Side-chain replacements in a minibinder against bacterial acyl carrier protein

Target, bacterial acyl carrier protein: MVQKLVKSAASGEMSRHTTESKDYVMSNIEDRVRKIVAEQLGVKEEEVKAEASFVDDLGADSLDTVELVMALEEEFETEIPDEEAEKITTVQLAIDYINNNLS

Starting binder, 82 residues: SREAVEHLVFRTIRYNVRRYAAVARRYGTDSPEARRRIRQILRKLDRVAADEALTEAEAERAIEAIEREYDAFIEELIRRAQ

A model of the two together, with the target as the first chain:
């Protein structure tokens, strides 16, 4: 009897569970950027620290950085102007650009 | 200046990577071998940017020669697909 009433109440009230938060979205972007950097530069994700310079710390050349920026544009469905792309020299700068240019 | 050469090299590489992607989509010419070849050619541009002995005019001529090599390869990819 009691269990039957509980089932009745539950079946009519499938409420949406909003699990998405700002922290989750930010973490997802950082993880996605780090994975792309690791894949494009052929390094382990553990080596991809936020402060790391693509050229000076991760062994990239200009072609590597161009391809990395292009991979970021594809992943995040955005276009990065030439002037801005040229200035994205660290992992954190890539993360920052994407965060500031998502809409 | 040296900054001007580095600027030109970066933008030249970026333009040509995008052009390869467009050609590959249109003609179905993407392959590991084609990507290896374009990367080999475009990496010569890094060597131009790194060569501090070149004047700006010498660097520009070297860039133009590398672009001609790249263009010839792209044209060959298109030709083979047709």
């Amino acid at each position: 009897m009691v269990q039957k009433l509980v089932k009745s109440a539950a079946s009519g009230e499938m409420s949406r569970h909003t699990t998405e938060s700002k922290d989750y979205v930010m973490s997802n972007i950082e993880d996605r950027v780090r994975k792309i950097v690791a894949e494009q530069l052929g390094v382990k994700e553990e080596e991809v620290k936020a402060e790391a310079s693509f050229v000076d710390d991760l062994g990239a050349d200009s072609l590597d950085t161009v391809e990395l920026v292009m991979a970021l544009e594809e992943e995040f469905e955005t276009e990065i102007p030439d002037e801005e792309a040229e200035k994205i020299t660290t992992v954190q700068l890539a993360i920052d650009y994407i965060n500031n240019n998502l809409s | 200046s040296r900054e001007a050469v580095e600027h030109l090299v970066f933008r030249t590489i970026r333009y040509n990577v995008r052009r390869y992607a467009a050609v590959a989509r249109r003609y179905g010419t993407d392959s590991p071998e084609a990507r290896r070849r374009i990367r080999q050619i475009l990496r010569k541009l890094d060597r131009v940017a790194a060569d501090e002995a070149l004047t700006e005019a010498e660097a520009e001529r070297a860039i133009e020669a590398i672009e001609r090599e790249y263009d010839a390869f792209i044209e060959e990819l298109i030709r083979r697909a047709q």

The site comprised an acidic helical stretch of the target from Ser62 to Glu73, with hydrophobic Leu63, Val66 and Met70 along it, and a second helical patch at Asp82, Ala85 and Glu86. Target Asp61 and Ile80 lay in adjoining loops. The binder faced this surface with its first and second helices. All structures were computer models, and all binding outcomes were predicted from them, not measured. Each design was made from, and compared with, the best sequence so far, called the parent sequence. Replaced residues always belong to the binder.

Design 1. Glu6 in the first helix was changed to Arg, and Arg39 in the second to Trp. Glu6 had grazed target Glu86, while Arg39 had rested on Leu63 and formed salt bridges with Asp64 and Glu67. In the model, the pair appeared to leave the binder far worse at binding. Arg6 made no steady contact, and Trp39 lay against target Leu63 and Glu67 without pairing charges. The lost salt bridges were a plausible cause, although the two replacements were not separated.

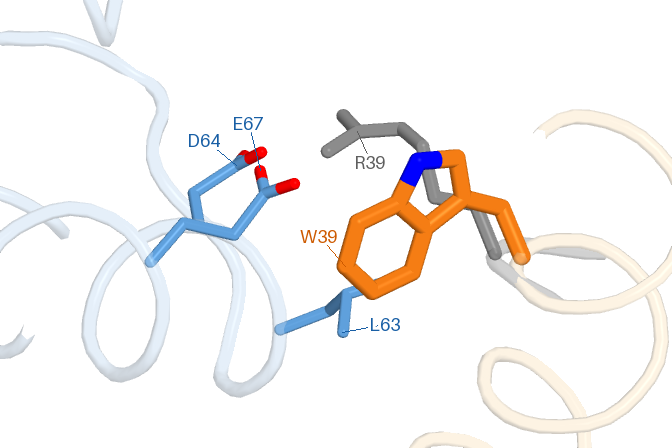
Arg39 to Trp beside target Leu63, Asp64 and Glu67, with the old side chain gray, the new one orange and target residues blue. Only one of the repeated predictions is pictured each time, with dashes for its possible hydrogen bonds; some don't hold up in repeat predictions, and the text doesn't count them.

Design 2. Arg11, in the first helix and only brushing target Asp82 and Glu83, was changed to Gly. Relative to the parent sequence, this was predicted to be detrimental. Gly11 had no steady contact, and binder Arg43 lost its hold on target Leu63 and Asp64. Glycine may have loosened the helix, and it also removed a positive charge near an acidic patch.

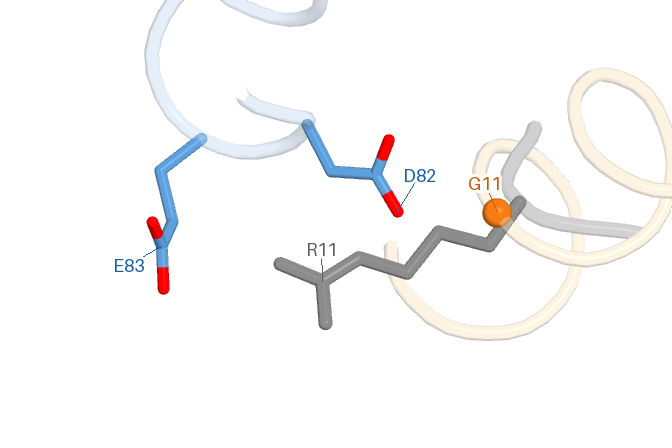
Arg11 to Gly, with target Asp82 and Glu83.

Design 3. Asp46 in the second helix was changed to Tyr. It had hydrogen-bonded to the side chain and backbone of target Ser62, while lying close to the like charge of Asp61. The computed result was a large regression from the parent sequence. Tyr46 leaned on Ser62 without those hydrogen bonds, and binder Ile13, Val17 and Arg43 each lost contact with a partner. The bonds were apparently worth more than relief from charge repulsion, and the ring may have been too bulky.

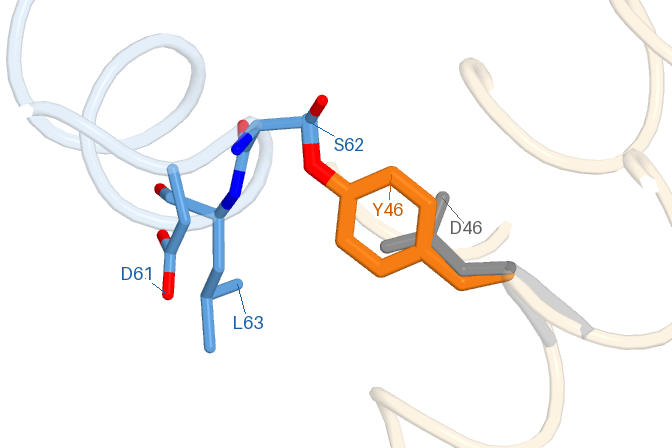
Asp46 to Tyr near target Asp61, Ser62 and Leu63, with the old binder laid onto the new pose.

Design 4. Arg39 to Thr was combined with Asp46 to Asn, altering the partner of target Leu63, Asp64 and Glu67 and the partner of Ser62. The predicted consequence was greatly weakened binding. Asn46 hydrogen-bonded to target Asp61 and to the backbone of Ser62 and Leu63, but Thr39 only skimmed Val2 and Leu63. Because position 46 remained well engaged, the missing salt bridges at 39 seemed the likelier cause, though neither replacement was isolated.

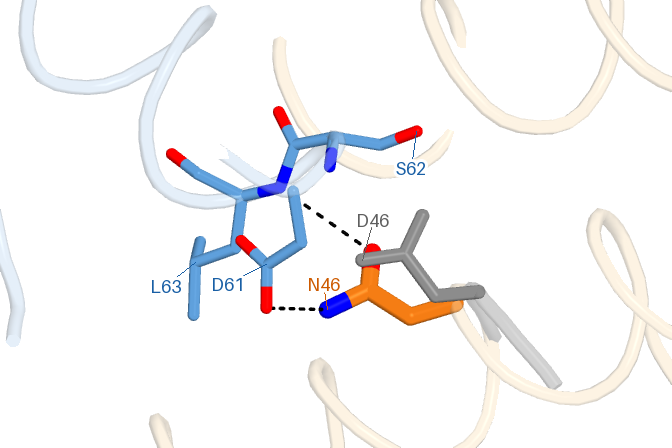
Asp46 to Asn, with target Asp61, Ser62 and Leu63.

Design 5. Phe10 and Asp46 were both changed to Lys. Phe10, in the first helix, had lain against target Val66, Ala85 and Glu86, and Asp46 had bonded to Ser62. Under this variant, interaction with the target was predicted to be strongly disfavoured. No reliable binding arrangement emerged, so new contacts could not be assigned. Added positive charge apparently did not make up for the packing and hydrogen bonding given up, even on an acidic target.

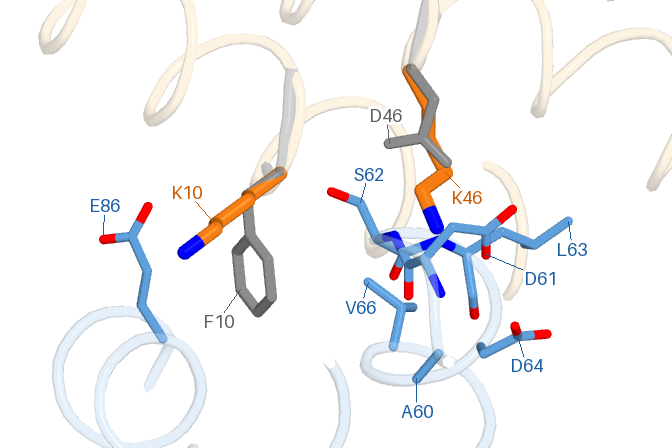
Asp46 to Lys and Phe10 to Lys, laid onto the earlier design's pose, near target Asp61, Ser62, Val66 and Glu86.

Design 6. Phe10 alone was changed to Met, exchanging the ring against target Val66, Ala85 and Glu86 for a flexible hydrophobic chain. In the model, this appeared to make the binder much worse at binding. The binder could not be placed with confidence. Hydrophobicity alone was evidently insufficient here, but there were no dependable contacts to show why.

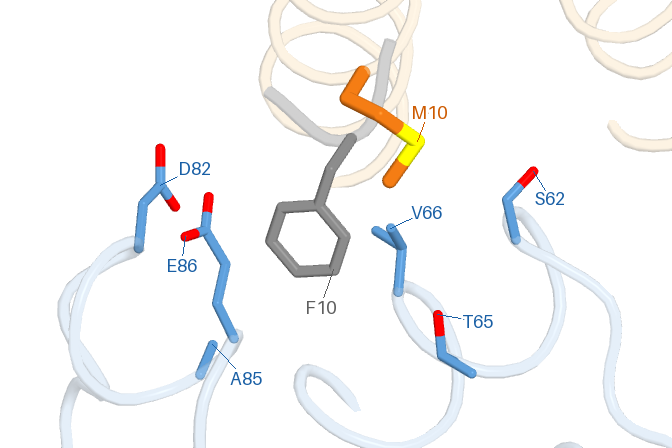
Phe10 to Met, with target Val66, Asp82, Ala85 and Glu86.

Design 7. Phe10 to Trp was combined with Leu42 to Arg. Phe10 had covered target Val66, Ala85 and Glu86, and Leu42, in the second helix, had touched Leu63. Relative to the parent sequence, the pair was predicted to be highly detrimental. The modelled placement was again uncertain. A larger ring at 10 or a charge beside hydrophobic Leu63 could each have been responsible.

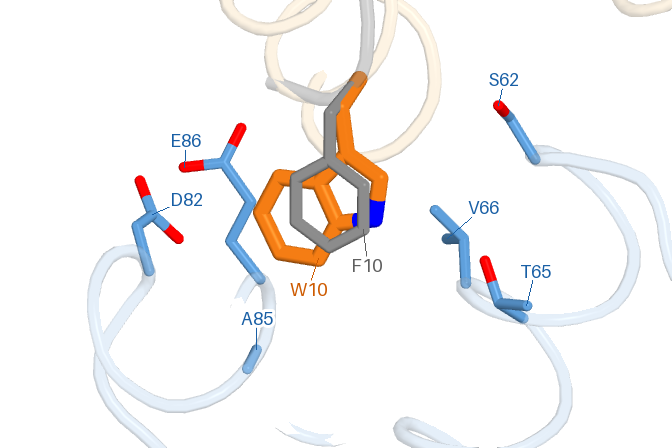
Phe10 to Trp, laid onto the earlier design's pose, near target Val66, Ala85 and Glu86.

Design 8. Arg2 was changed to Gln and Arg43 to Ile. Arg2, in the first helix, had no steady target contact, whereas Arg43, in the second, had formed salt bridges with target Asp61 and Asp64 and touched Leu63. The computed result was a large improvement, and this design became the parent sequence. Gln2 stayed clear of the target, and Ile43 settled against Asp61 and Leu63. Binder Arg39 gained a salt bridge to Asp61, Arg18 reached Met70, and Asp46 no longer sat close to Asp61, though it lost its bond to the Ser62 backbone. Removing a neighbouring arginine may have let Arg39 serve both aspartates, but a contribution from Gln2 could not be excluded.

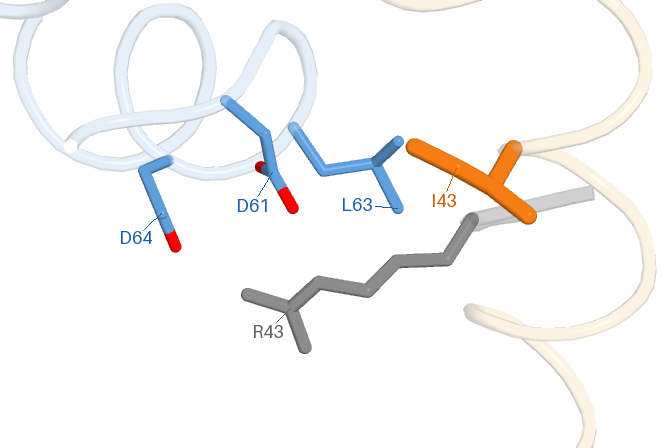
Arg43 to Ile, with target Asp61, Leu63 and Asp64.

Design 9. Val17 was changed to Ala and Leu42 to Tyr. Val17, in the first helix, had sat against target Val66 and Met70, and Leu42 against Leu63. The predicted consequence was much weaker binding. Ala17 scarcely reached the target, and although Tyr42 still met Leu63, binder Ile43 lost both Asp61 and Leu63. Shrinking one side chain while enlarging another probably spoiled the fit over this hydrophobic patch.

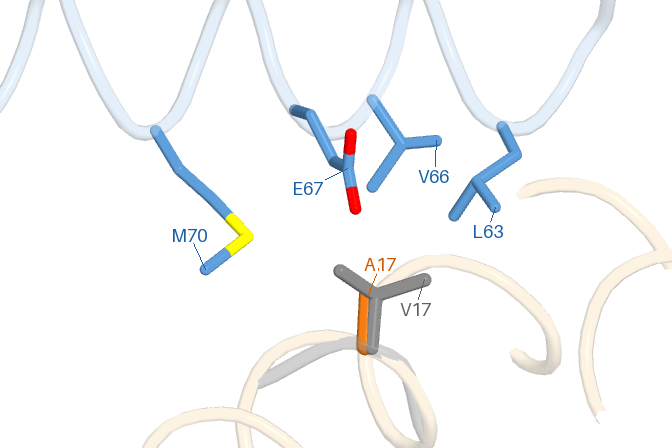
Val17 to Ala, with target Leu63, Val66, Glu67 and Met70.

Design 10. Arg39, now paired with target Asp61 and Asp64 and resting on Leu63, was changed to Met. Interaction with the target was predicted to be strongly disfavoured. Met39 kept the Leu63 contact but could form no salt bridge, and binder Ile13, Leu42 and Ile43 all came away from Leu63. Binder Arg35 gained a salt bridge to Glu67, apparently without compensating. This single replacement suggested that position 39 needed arginine's charged end as well as a long chain.

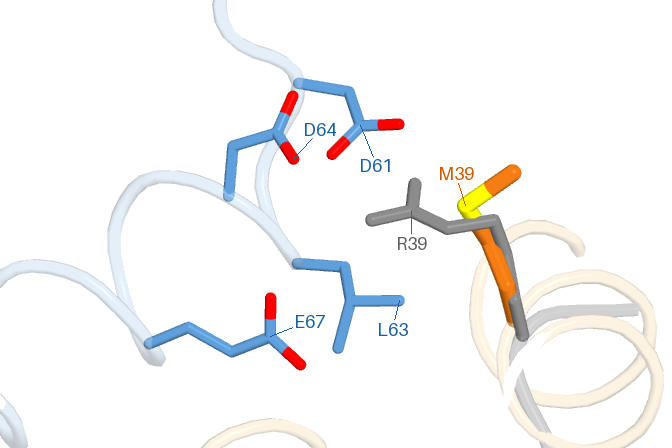
Arg39 to Met, with target Asp61, Leu63, Asp64 and Glu67.

Design 11. Phe10, which in this parent sequence touched target Ala85 and Glu86, was changed to Asn. In the model, the binder appeared to be about equally good at binding, and the parent sequence was retained. Asn10 contacted only Glu86. Elsewhere, binder Ile13 moved from Leu63 and Val66 to Ser62, Arg14 gained packing with Asp82, and Val17 reached Leu63. These adjustments may have offset the lost ring. The contacts did not explain why Asn was tolerated when Met, in the earlier parent sequence, was not.

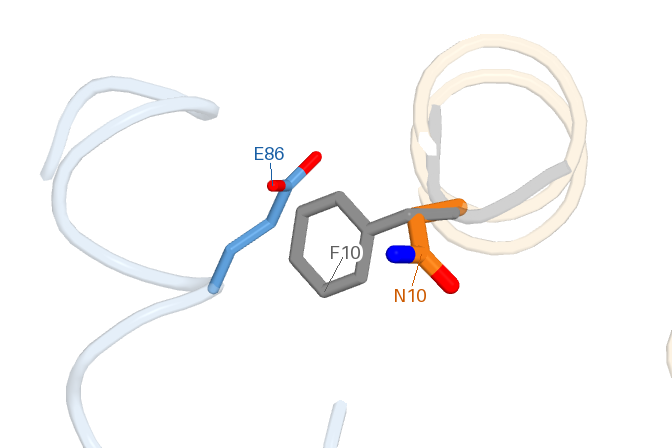
Phe10 to Asn beside target Glu86, with the old binder laid onto the new pose.

Design 12. Ile13 to Ala was combined with Arg39 to Leu. Ile13, in the first helix, had contacted target Leu63 and Val66, and Arg39 had bridged Asp61 and Asp64. Relative to the parent sequence, the pair was predicted to be very detrimental. No trustworthy complex was obtained. Loss of the charge at 39 might have sufficed, as in design 10, so the cost of Ala13 remained unknown.

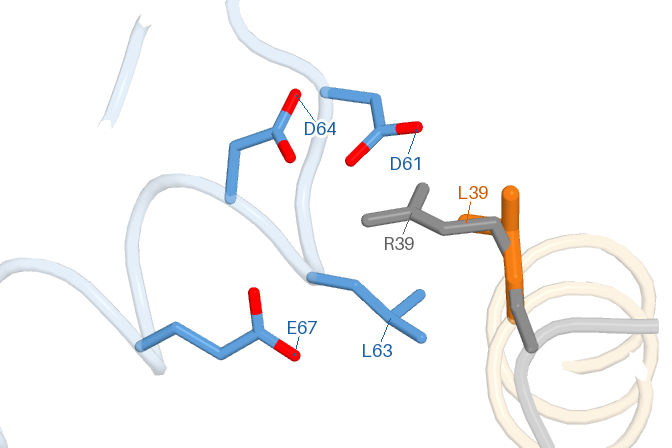
Arg39 to Leu, laid onto the earlier design's pose, near target Asp61, Leu63, Asp64 and Glu67.

Design 13. Arg14 was changed to Trp and Arg39 to Lys. Arg14, in the first helix, had lain across target Val66 and Ala85, formed salt bridges with Glu73 and Asp82, and hydrogen-bonded to the Ile80 backbone. Arg39 had paired with Asp61 and Asp64. The computed result was a large regression, with no dependable placement of the binder. Tryptophan could not have reproduced the charge pairing of Arg14, which left open whether Lys could serve at 39.

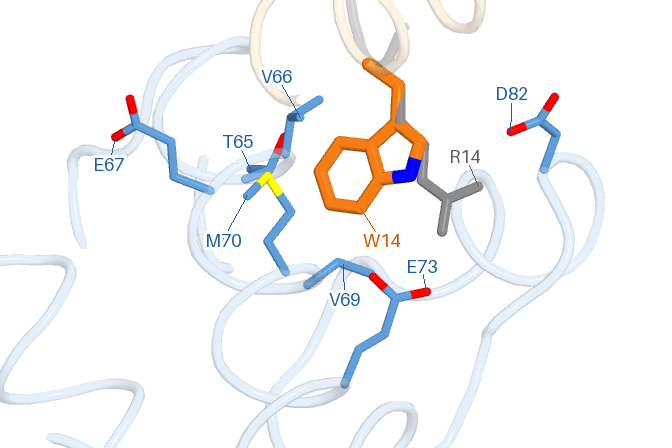
Arg14 to Trp, laid onto the earlier design's pose, near target Val66, Met70, Glu73 and Asp82.

Design 14. Arg14 alone was changed to Pro, replacing the side chain that linked target Glu73, Ile80 and Asp82. The predicted consequence was weakened binding. Pro14 touched only Val66, while binder His7 lost Glu86 and Phe10 lost Ala85. The missing polar network probably mattered, and proline may also have distorted the helix.

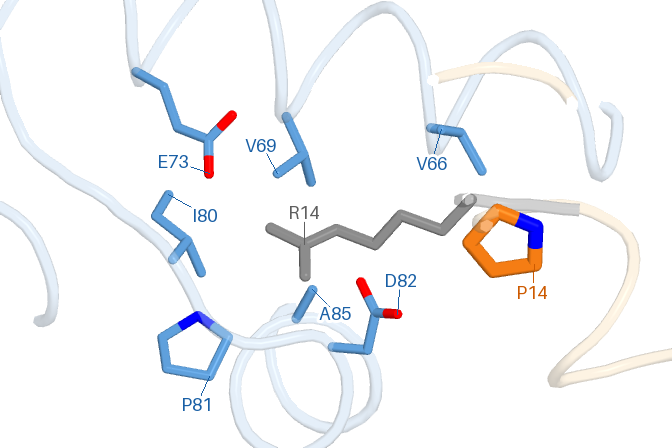
Arg14 to Pro, with target Val66, Glu73, Ile80, Asp82 and Ala85.

Design 15. Arg14 to Leu was combined with Asp46 to Ala, altering the partner of target Glu73, Ile80 and Asp82 and the hydrogen-bond partner of Ser62. Under this variant, interaction was predicted to be heavily disfavoured. Leu14 lay against Val66 and Asp82, and Ala46 hardly reached Ser62 or Leu63. Binder Arg18 picked up a salt bridge to Asp82, but Ile43 lost its contacts. Removing polar anchors from both helices probably outweighed what was gained.

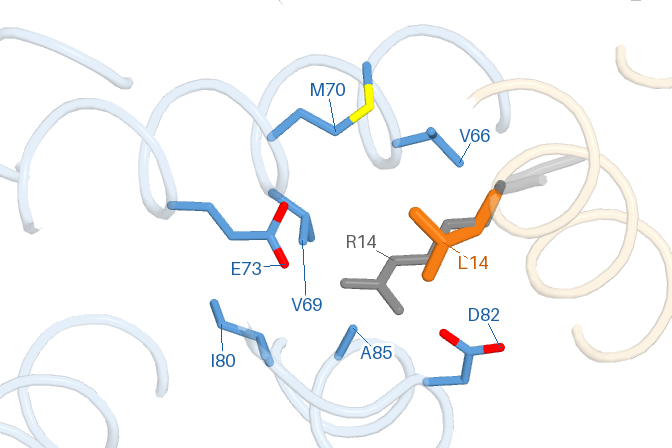
Arg14 to Leu, with target Val66, Glu73, Ile80, Asp82 and Ala85.

Design 16. Ile38, a second-helix residue with no steady target contact, was changed to Leu. In the model, this appeared to leave the binder better at binding, and the design became the parent sequence. Leu38 reached target Leu63, as did binder Val17, and Phe10 gained Asp82. Binder Ile13 shifted from Leu63 and Val66 to Ser62, and Ile43 left Asp61. Leucine branches farther from the backbone than isoleucine, which probably helped it close around Leu63.

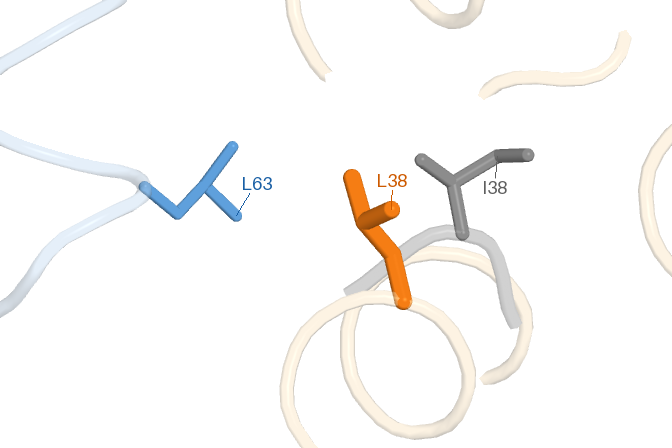
Ile38 to Leu, with target Leu63.

Design 17. Arg18 was changed to Lys and Asp46 to Ile. Arg18, in the first helix, had touched target Met70 and paired with Glu73, and Asp46 had hydrogen-bonded to Ser62. Relative to the parent sequence, the pair was predicted to be strongly detrimental. Lys18 kept both interactions, but Ile46 merely rested on Ser62, and the binder shifted on the target. The lost hydrogen bond was the more plausible cause, although it was not isolated.

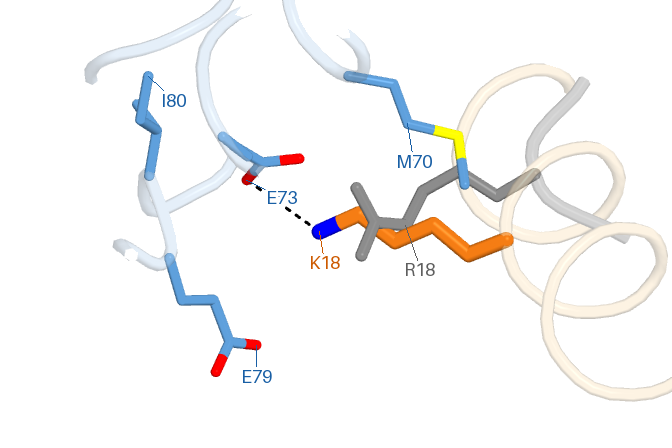
Arg18 to Lys, with target Met70, Glu73, Glu79 and Ile80.

Design 18. Asp46, the hydrogen-bond partner of target Ser62, was changed to Glu. The computed result was essentially no change from the parent sequence, which was kept. Glu46 made the same bond, suggesting that a carboxylate within reach of Ser62 mattered more than exact side-chain length.

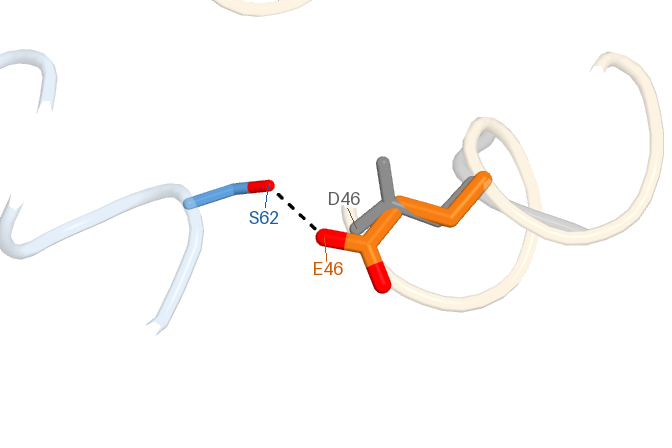
Asp46 to Glu, with target Ser62.

Design 19. Phe10, now against target Asp82, Ala85 and Glu86, was changed to Tyr. The predicted consequence was binding preserved at about the same level, and the replacement was not carried forward. Tyr10 kept the packing and added hydrogen bonds to the backbone of Ala85 and Glu86. These may have done little more than replace bonds to water.

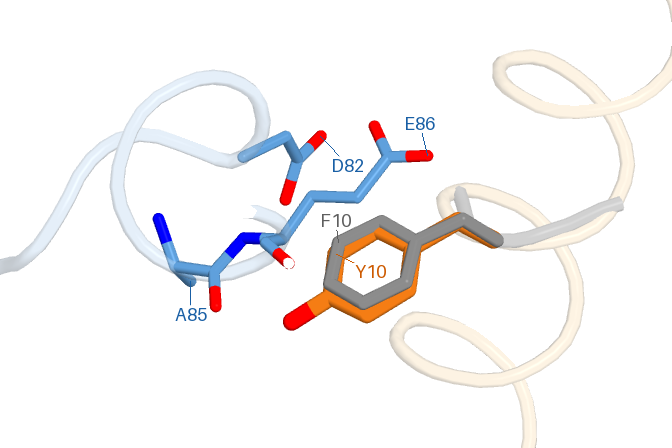
Phe10 to Tyr, with target Asp82, Ala85 and Glu86.

The best design overall was design 16, carrying Arg2 to Gln, Ile38 to Leu and Arg43 to Ile. It was predicted to bind far better than the starting binder, with a confidently modelled interface.

Final sequence: SQEAVEHLVFRTIRYNVRRYAAVARRYGTDSPEARRRLRQILIKLDRVAADEALTEAEAERAIEAIEREYDAFIEELIRRAQ

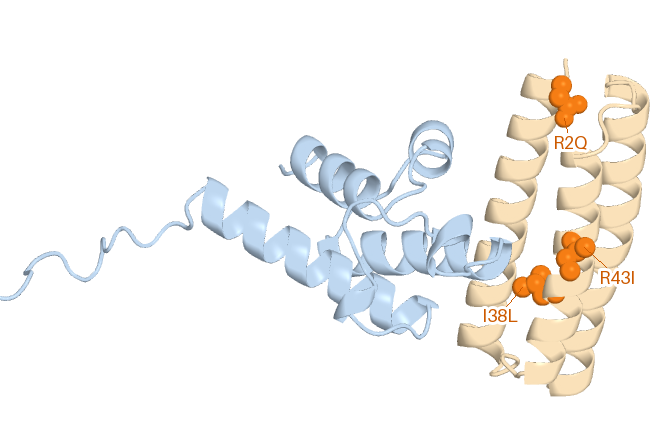
The whole final complex, with the target pale blue, the binder pale orange and side chains that differ from the start as orange spheres.

Against this target, the predictions favoured a hydrophobic centre flanked by well-placed polar anchors. Binder Val17, Leu38 and Leu42 enclosed target Leu63, with Val17 also covering Val66, and medium aliphatic side chains appeared to suit this patch. Binder Arg39 paired with target Asp61 and Asp64, and Arg14 with Glu73 and Asp82 while bonding to the Ile80 backbone. Binder Arg18 and Arg35 added salt bridges to Glu73 and Glu67, and His7 bonded to Glu86. Position 46 was best served by Asp or Glu, hydrogen-bonded to target Ser62. Position 10 accepted Phe, Tyr or Asn beside target Glu86.

The predictions argued against removing the arginines at 14 and 39, placing Gly at 11 or Met at 10, and putting hydrophobic side chains at 46. They did not favour positive charge indiscriminately: the largest gain came when the arginines at 2 and 43 were replaced together, and what this acidic surface appeared to reward was charge placed where it could pair well.